Binder edits against the antibiotic biosynthesis monooxygenase from Rhodococcus

The site on this target is a pair of neighboring helical stretches, and it asks for several kinds of chemistry at once. Trp24, Tyr28, Leu74, Ala77, Ala78 and Phe82 offer greasy and aromatic surface. Around them sit charges of both signs: Asp17, Asp31 and Asp81 are acidic, Lys27 and Lys73 basic. Thr70 and Asn71 add polar groups. A binder has to bury the greasy part without stranding a charge or crowding the helices.

Target sequence, antibiotic biosynthesis monooxygenase: MIYEHAHITIDTDKRTDFEETFAWAKKYLLDANGGKTVELVRSIDHSGHYLLRVGWDSVEDHTVVFASSTNGKLLAAAIGDFFTETPYVVHFEETVV

The binder is a 63-residue miniprotein that meets the site with its second and third helices.

Starting binder sequence: SLVKAIFDALGLGNVTPRELAEKMWDLQQFLEGQGVSKADADDVVDAVFDYYDAVQEEKRRAQ

Predicted complex (target, then binder):
């Protein structure tokens, strides 16, 4: 399992709406081939910043399969208009220690 | 066409992208619940999504 980390920035006055939207829209990630876990956490340090952490079976399941899938299009339609800038996305292996 | 029939039945002409996403999830669940394969349900949902995009593009040109 590998972990996508997406750093999301939104307008702070949209936080409640974004969180409510993501609560139902996360199913597009959980229903995706290879999608296993989904967590959305608020930054303590930067208002309106979130970390989206998604567990995938492989990086390709995220960056190739999901990115071109129906679920990927629908997630983007649900939440994409909240972003004030392009999310910063990186991937990590499982815990080494 | 079947895609247009679905589009009209679900009232998709005046929905936001967020509302579209909600209705497409419901459509996908309905189709799979009727025994449609996930792959075929995805194809239907994708076709309806593309039809919505075309309708929205035509609306922008008319304004």

Both the structures and the effects on binding described here are computed estimates; none has been measured. Each variant is compared with the baseline, the best design so far.

The first variant carries p.Ala21Asn and p.Phe49Glu. On the binder's helix 2, Ala21 packs against target Trp24 and Ala78, and its backbone hydrogen-bonds to Tyr28. On helix 3, Phe49 covers Lys73, Leu74 and Ala77. Scored together, the pair gives a predicted verdict of a large loss. The model settles on no reliable placement, so new contacts cannot be read. Putting polar groups where the binder was greasy is a likely cause, though the two edits cannot be separated. The baseline stays.

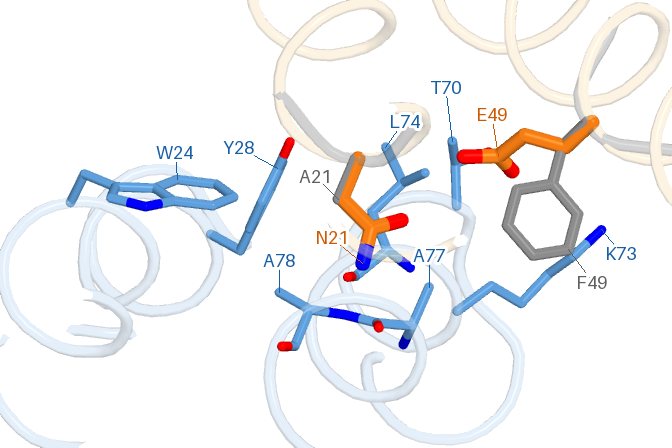
Close-up of p.Ala21Asn and p.Phe49Glu laid onto the earlier design's pose, with old side chains gray, new ones orange, and target residues Trp24, Tyr28, Thr70, Lys73, Leu74, Ala77 and Ala78 blue. Dashes in these pictures mark polar contacts in a single prediction; some don't hold up in repeat predictions, and the text doesn't count them.

Next comes p.Lys38Phe on helix 3, where the lysine has no steady contact with the target. Binding-wise, the variant is predicted to be impaired. Its pose is not dependable either, so the contacts explain little; swapping a charged side chain for a greasy one at the edge of the interface may be unfavorable. The edit is dropped.

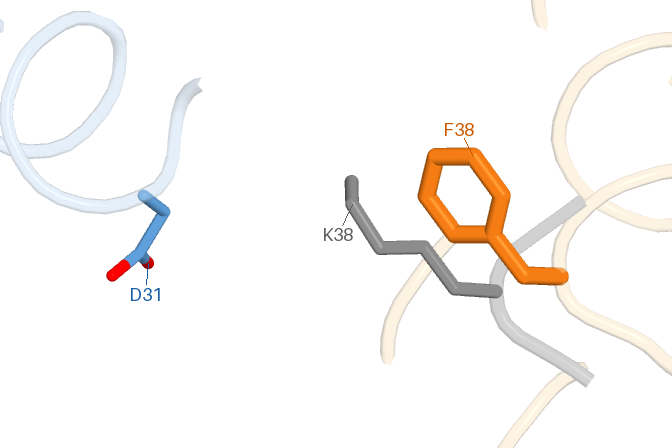
Close-up of p.Lys38Phe with target residue Asp31.

The next variant joins p.Pro17Phe to p.Arg18Glu at the start of helix 2. Pro17 rests on target Ala77, while Arg18 forms a salt bridge with Asp17 and both hydrogen-bonds to and packs against Thr21. The double variant behaves, in the prediction, as a badly compromised binder. No trustworthy pose emerges. Glu18 would place a negative charge near acidic Asp17, a plausible reason, but Phe17 may contribute too. The baseline is unchanged.

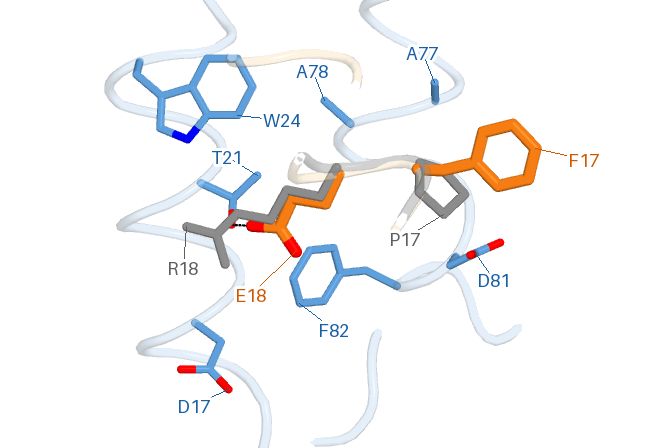
Close-up of p.Pro17Phe and p.Arg18Glu with target residues Asp17, Thr21, Trp24, Ala77, Ala78, Asp81 and Phe82.

In p.Asp46Lys, the edit reverses a charge on helix 3, where Asp46 forms a salt bridge with target Lys73. Predicted binding under this edit is preserved, at about the baseline level. Lys46 now packs on Thr70, and Asp50 loses its own salt bridge with Lys73. Arg18 gains contact with Ala78 and Phe82, and Ala21 with Leu74, which may offset the loss. With no gain, the edit is not kept.

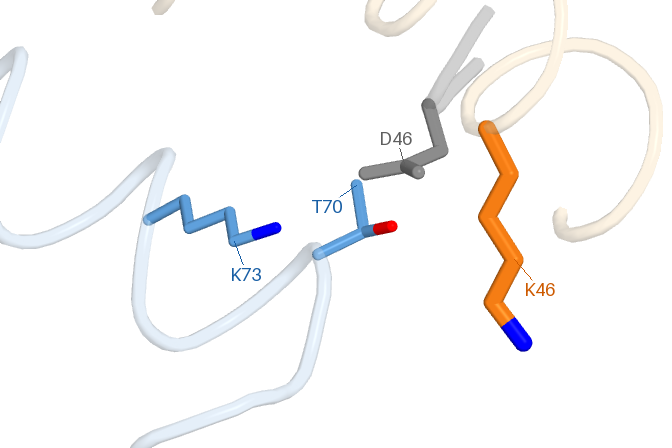
Close-up of p.Asp46Lys with target residues Thr70 and Lys73.

One helical turn on, p.Asp50Trp replaces another acid that pairs with target Lys73. Scored alone, it earns a predicted verdict of neutral. Trp50 packs on Lys73 and hydrogen-bonds to Thr70, while Phe49 loses its contact with Ala77. The large aromatic side chain probably makes up for the missing charge pair. The baseline stands.

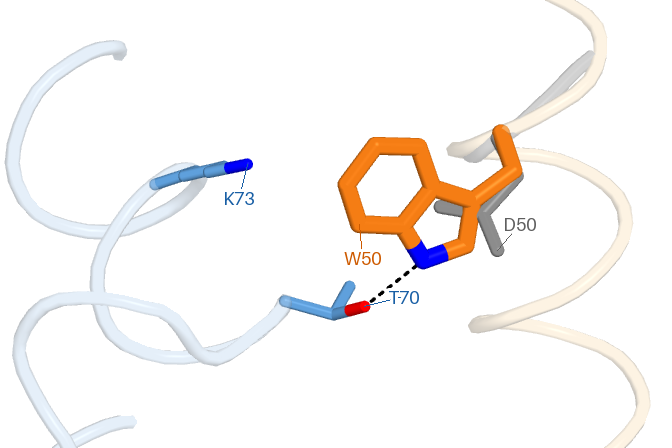
Close-up of p.Asp50Trp, the old binder laid onto the new pose, with target residues Thr70 and Lys73.

Now p.Ala21Glu is combined with p.Asp42Glu. Ala21 still touches Trp24 and Ala78 and hydrogen-bonds to Tyr28 through its backbone; Asp42, on helix 3, packs on Thr70. Binding-wise, the double variant is predicted to be severely impaired. Its contacts cannot be read with confidence. A long, charged side chain in place of alanine is the likelier problem, since Asp42Glu keeps its charge, but the pair is not resolved. Neither edit is carried forward.

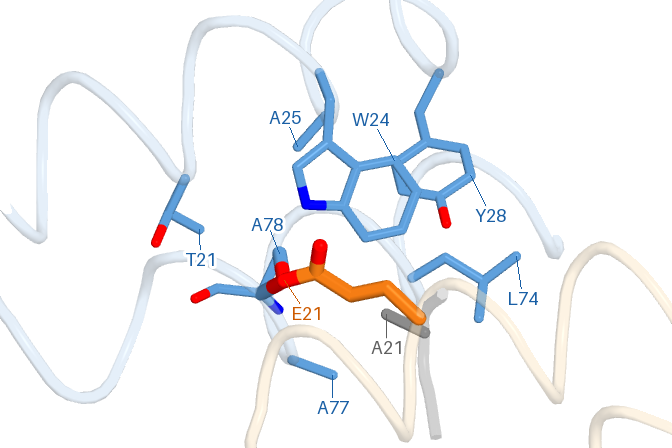
Close-up of p.Ala21Glu with target residues Thr21, Trp24, Ala25, Tyr28, Leu74, Ala77 and Ala78.

The following variant holds p.Glu22Ala and p.Phe49Arg. Glu22 packs on target Trp24, and Phe49 on Lys73, Leu74 and Ala77. The variant is expected to behave as a much weaker binder than the baseline. Again the pose is unreliable. Arg49 would bring positive charge toward Lys73 and give up the aromatic ring, a reasonable suspicion that this pairing cannot confirm. Both edits are set aside.

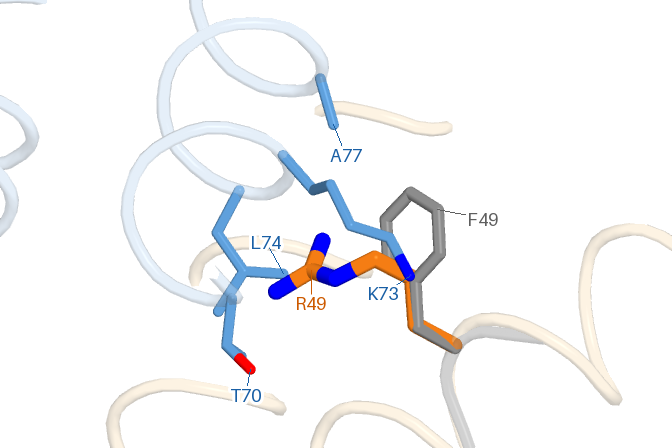
Close-up of p.Phe49Arg laid onto the earlier design's pose, with target residues Thr70, Lys73, Leu74 and Ala77.

With p.Asp46Glu, the acid that pairs with target Lys73 keeps its charge but grows longer. Binding to the target is predicted to be preserved. Even so, Glu46 only grazes Thr70, and the salt bridges from positions 46 and 50 to Lys73 both disappear. Trp25 gains a backbone hydrogen bond to Tyr28. The extra length may suit Lys73 poorly, yet losing the pairing carries little predicted cost. The baseline remains.

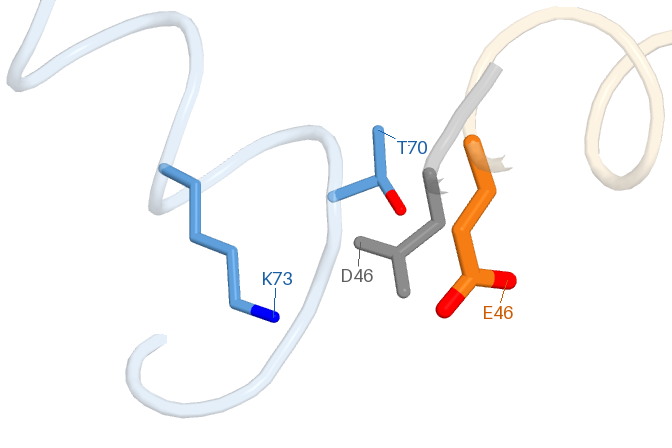
Close-up of p.Asp46Glu with target residues Thr70 and Lys73.

Then p.Arg18Ile and p.Ala21Tyr arrive together. Arg18 pairs with target Asp17 and engages Thr21; Ala21 packs on Trp24 and Ala78, with its backbone bonded to Tyr28. Scored as a pair, they draw a predicted verdict of a large loss, without a dependable pose. Isoleucine cannot pair with Asp17, and tyrosine is far bulkier than alanine; either could be responsible. The baseline holds.

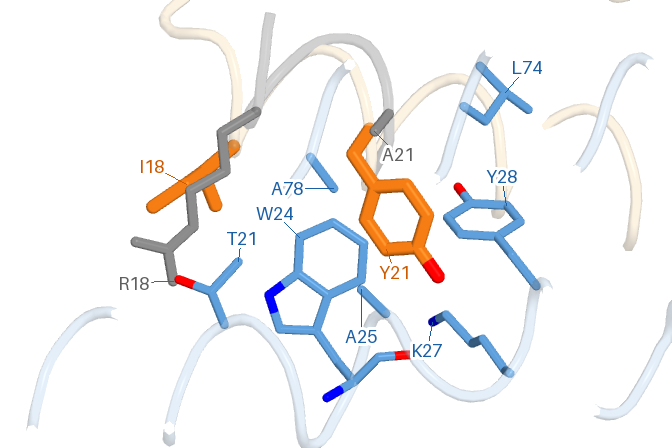
Close-up of p.Arg18Ile and p.Ala21Tyr laid onto the earlier design's pose, with target residues Thr21, Trp24, Ala25, Lys27, Tyr28, Leu74 and Ala78.

The next pair is p.Pro17Trp with p.Arg18Asn, replacing the proline on target Ala77 and the arginine that holds Asp17 and Thr21. Binding-wise, this variant is predicted to be impaired. Trp17 still packs on Ala77, but Asn18 makes only slight contact with Ala77 and Ala78. Asparagine is uncharged and shorter, so the missing salt bridge with Asp17 is a likely factor. The edits are not retained.

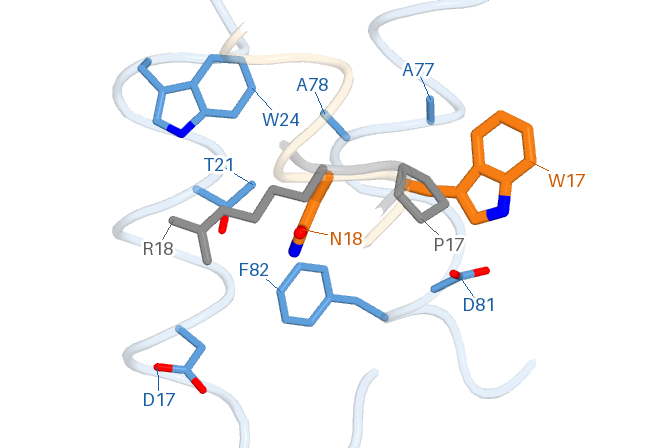
Close-up of p.Pro17Trp and p.Arg18Asn with target residues Asp17, Thr21, Trp24, Ala77, Ala78, Asp81 and Phe82.

Another double variant has p.Gln28Arg on helix 2 and p.Asp42Asn on helix 3. Gln28 just grazes target Asn71, and Asp42 packs on Thr70. The variant behaves as a greatly improved binder in the prediction. Arg28 forms a salt bridge with Asp31 and hydrogen-bonds to Asn71, while Asn42 keeps the packing on Thr70. Opposite charges meeting at Asp31 probably help, though the pair shares the credit for now. Both edits enter the baseline.

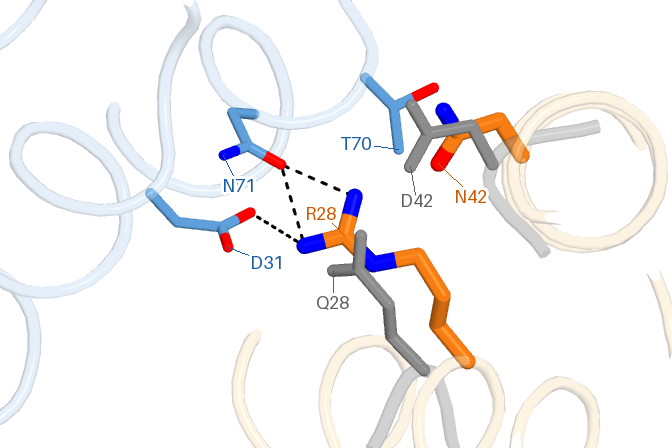
Close-up of p.Gln28Arg and p.Asp42Asn with target residues Asp31, Thr70 and Asn71.

On this new baseline, p.Glu22Pro changes the residue that packs on target Trp24. Predicted binding under the edit is impaired. Pro22 still touches Trp24, so that contact does not explain the loss; proline commonly disturbs a helix, which may. The edit is discarded.

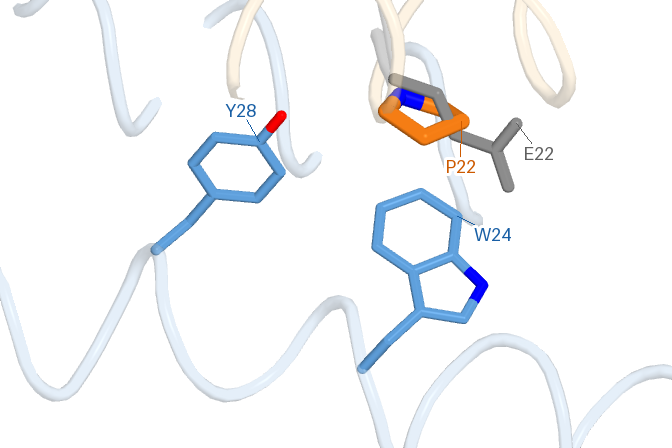
Close-up of p.Glu22Pro with target residues Trp24 and Tyr28.

Position 21 now changes alone, in p.Ala21Val. In the current baseline, Ala21 packs on target Leu74 and Ala78 and keeps its backbone hydrogen bond to Tyr28. Scored singly, the edit gets a predicted verdict of a large loss. Val21 actually touches more, adding Trp24 and Ala77, but Pro17 loses Ala77, and Arg18 loses its salt bridge with Asp17 and hydrogen bond to Thr21. Even modest extra bulk seems to push neighboring residues out of place. Alanine stays.

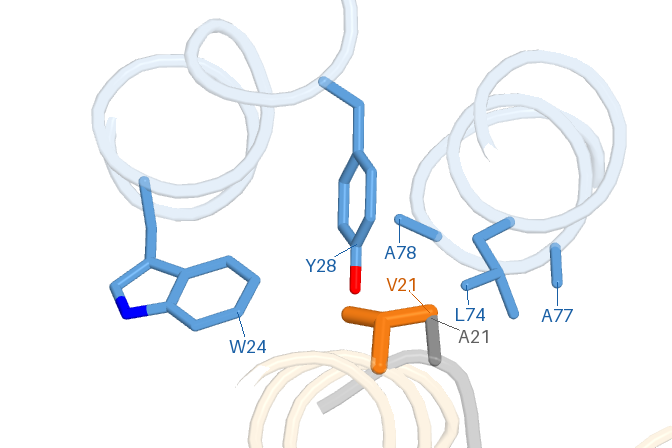
Close-up of p.Ala21Val with target residues Trp24, Tyr28, Leu74, Ala77 and Ala78.

Alone this time, p.Arg18Tyr removes the arginine that pairs with target Asp17, engages Thr21 and shares a backbone-to-backbone hydrogen bond with Ala77. Binding-wise, the variant is predicted to be impaired. Tyr18 packs on Thr21, Trp24 and Ala78, but an aromatic ring cannot replace the charge pairing with Asp17. Arg18 remains.

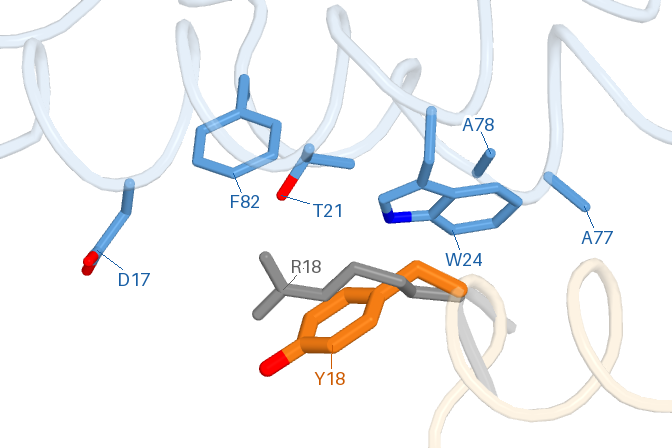
Close-up of p.Arg18Tyr with target residues Asp17, Thr21, Trp24, Ala77, Ala78 and Phe82.

Next, p.Arg18Gln is joined by p.Asp50Gln, affecting the partners of target Asp17 and Lys73. The variant behaves as a compromised binder, by the model's estimate. Gln18 keeps its hydrogen bond and packing with Thr21 but loses the salt bridge, and Gln50 has no steady contact. Losing charge at both positions fits the result without dividing the blame. The baseline is kept.

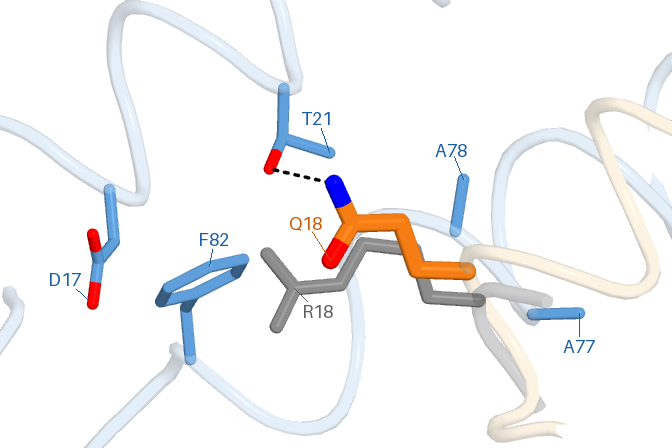
Close-up of p.Arg18Gln with target residues Asp17, Thr21, Ala77, Ala78 and Phe82.

Back at position 22, p.Glu22Leu replaces the acid lying against target Trp24. Binding to the target is predicted to be improved. Leu22 also packs on Trp24, and Arg18 now reaches Trp24 and Ala78 as well. A greasy side chain probably suits the indole better than a charged one. The edit joins the baseline.

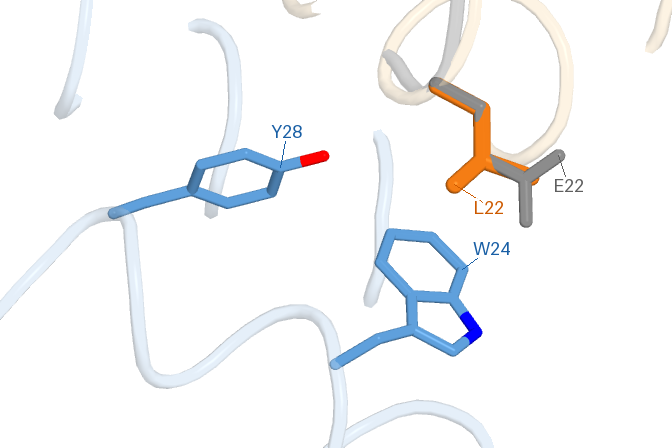
Close-up of p.Glu22Leu with target residues Trp24 and Tyr28.

At position 38, p.Lys38Arg exchanges one positive side chain for another; the lysine makes only fleeting contact with target Asp31. Scored on the current baseline, it has a predicted verdict of gain. Arg38 forms a salt bridge with Asp31, and Asn42 gains a hydrogen bond to Thr70, although Asp46 loses its salt bridge with Lys73. The firmer charge pairing is the likely benefit. This edit is also carried forward.

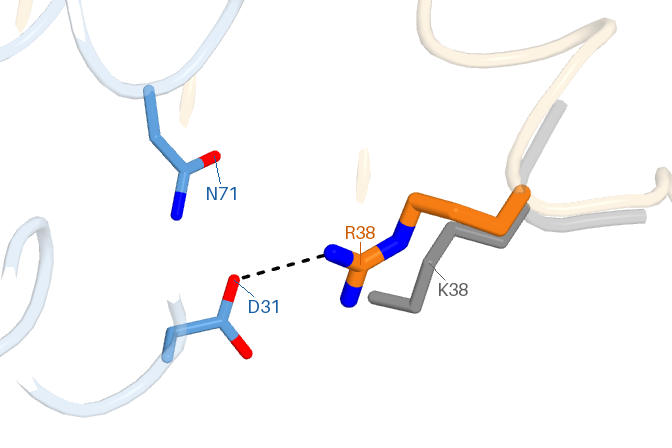
Close-up of p.Lys38Arg with target residues Asp31 and Asn71.

The variant p.Asn42Asp restores the original residue at a position that packs on and hydrogen-bonds to target Thr70. Binding-wise, it is predicted to be unchanged. Asp42 makes the same two contacts, so either side chain appears to serve Thr70. This hints that Arg28 brought most of the earlier joint gain, although the surrounding design has changed since. Asn42 stays in the baseline.

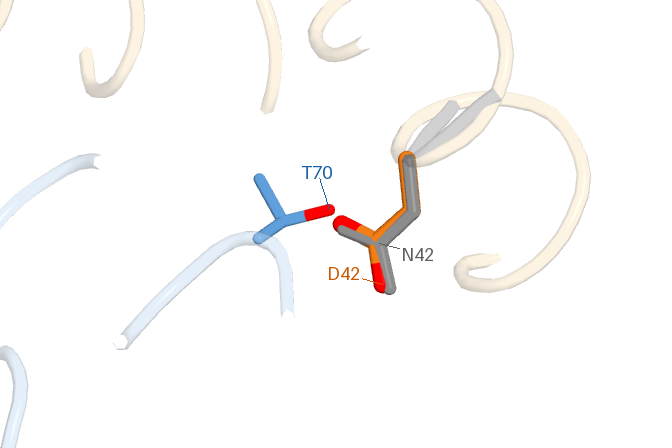
Close-up of p.Asn42Asp with target residue Thr70.

Finally, p.Trp25Arg is paired with p.Arg28Thr. Trp25 packs on target Lys27, Tyr28, Asp31 and Leu74; Arg28 bridges to Asp31 and hydrogen-bonds to Asn71. The variant behaves as a severely compromised binder in the prediction. Arg25 keeps Lys27 and Tyr28 and adds Trp24, but loses Asp31 and Leu74, while Thr28 touches only Lys27. Losing an aromatic ring and a charge pair together is a likely cause, with the shares unknown. Neither edit is adopted.

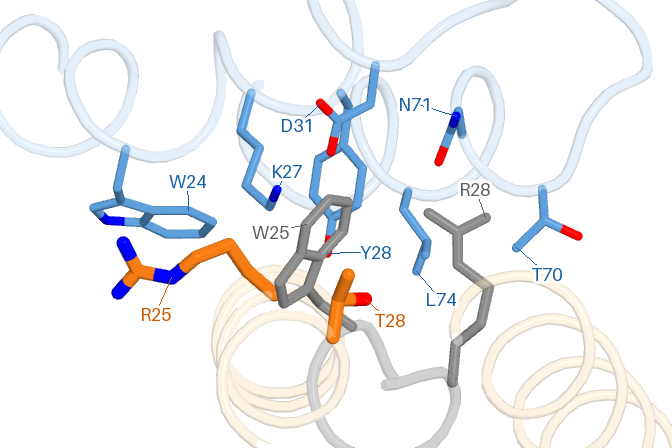
Close-up of p.Trp25Arg and p.Arg28Thr with target residues Trp24, Lys27, Tyr28, Asp31, Thr70, Asn71 and Leu74.

The best design is therefore the baseline with p.Glu22Leu, p.Gln28Arg, p.Lys38Arg and p.Asp42Asn, predicted to bind far better than the starting binder.

Final binder sequence: SLVKAIFDALGLGNVTPRELALKMWDLRQFLEGQGVSRADANDVVDAVFDYYDAVQEEKRRAQ

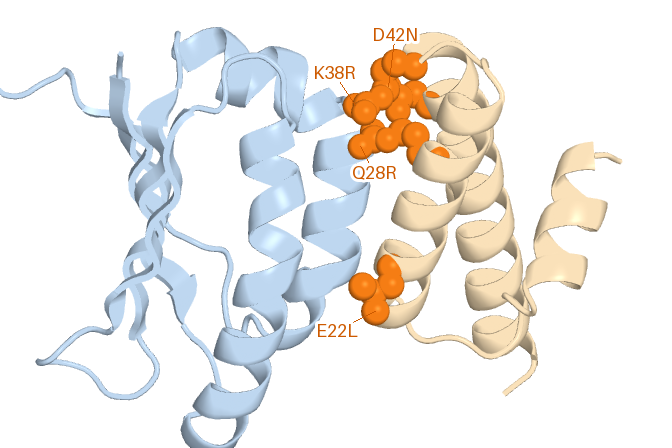
The whole final complex, with the target pale blue, the binder pale orange, and the side chains that differ from the start shown as orange spheres.

Taken together, the predictions favor a binder that matches this target's acids with arginines and keeps its greasy contacts well fitted. Arg28 and Arg38 both meet Asp31, and Arg18 meets Asp17; every replacement tried at position 18 does worse, though only tyrosine was tested there alone. Position 21 wants alanine: valine alone is costly, and the larger or polar residues tried there all came in losing pairs. Leucine is favored at position 22, against Trp24, and proline is best avoided there.

Phe49 and Trp25 supply broad aromatic packing. Charged replacements at both coincide with large predicted losses, but always beside a second edit, so the case for keeping them is strong rather than proven. Pro17 is less certain still, because it never changes without Arg18. Near Thr70 and Lys73 the site is more forgiving: position 42 accepts Asp or Asn, position 46 accepts Asp, Glu or Lys, and position 50 accepts Asp or Trp, so the salt bridges to Lys73 look dispensable.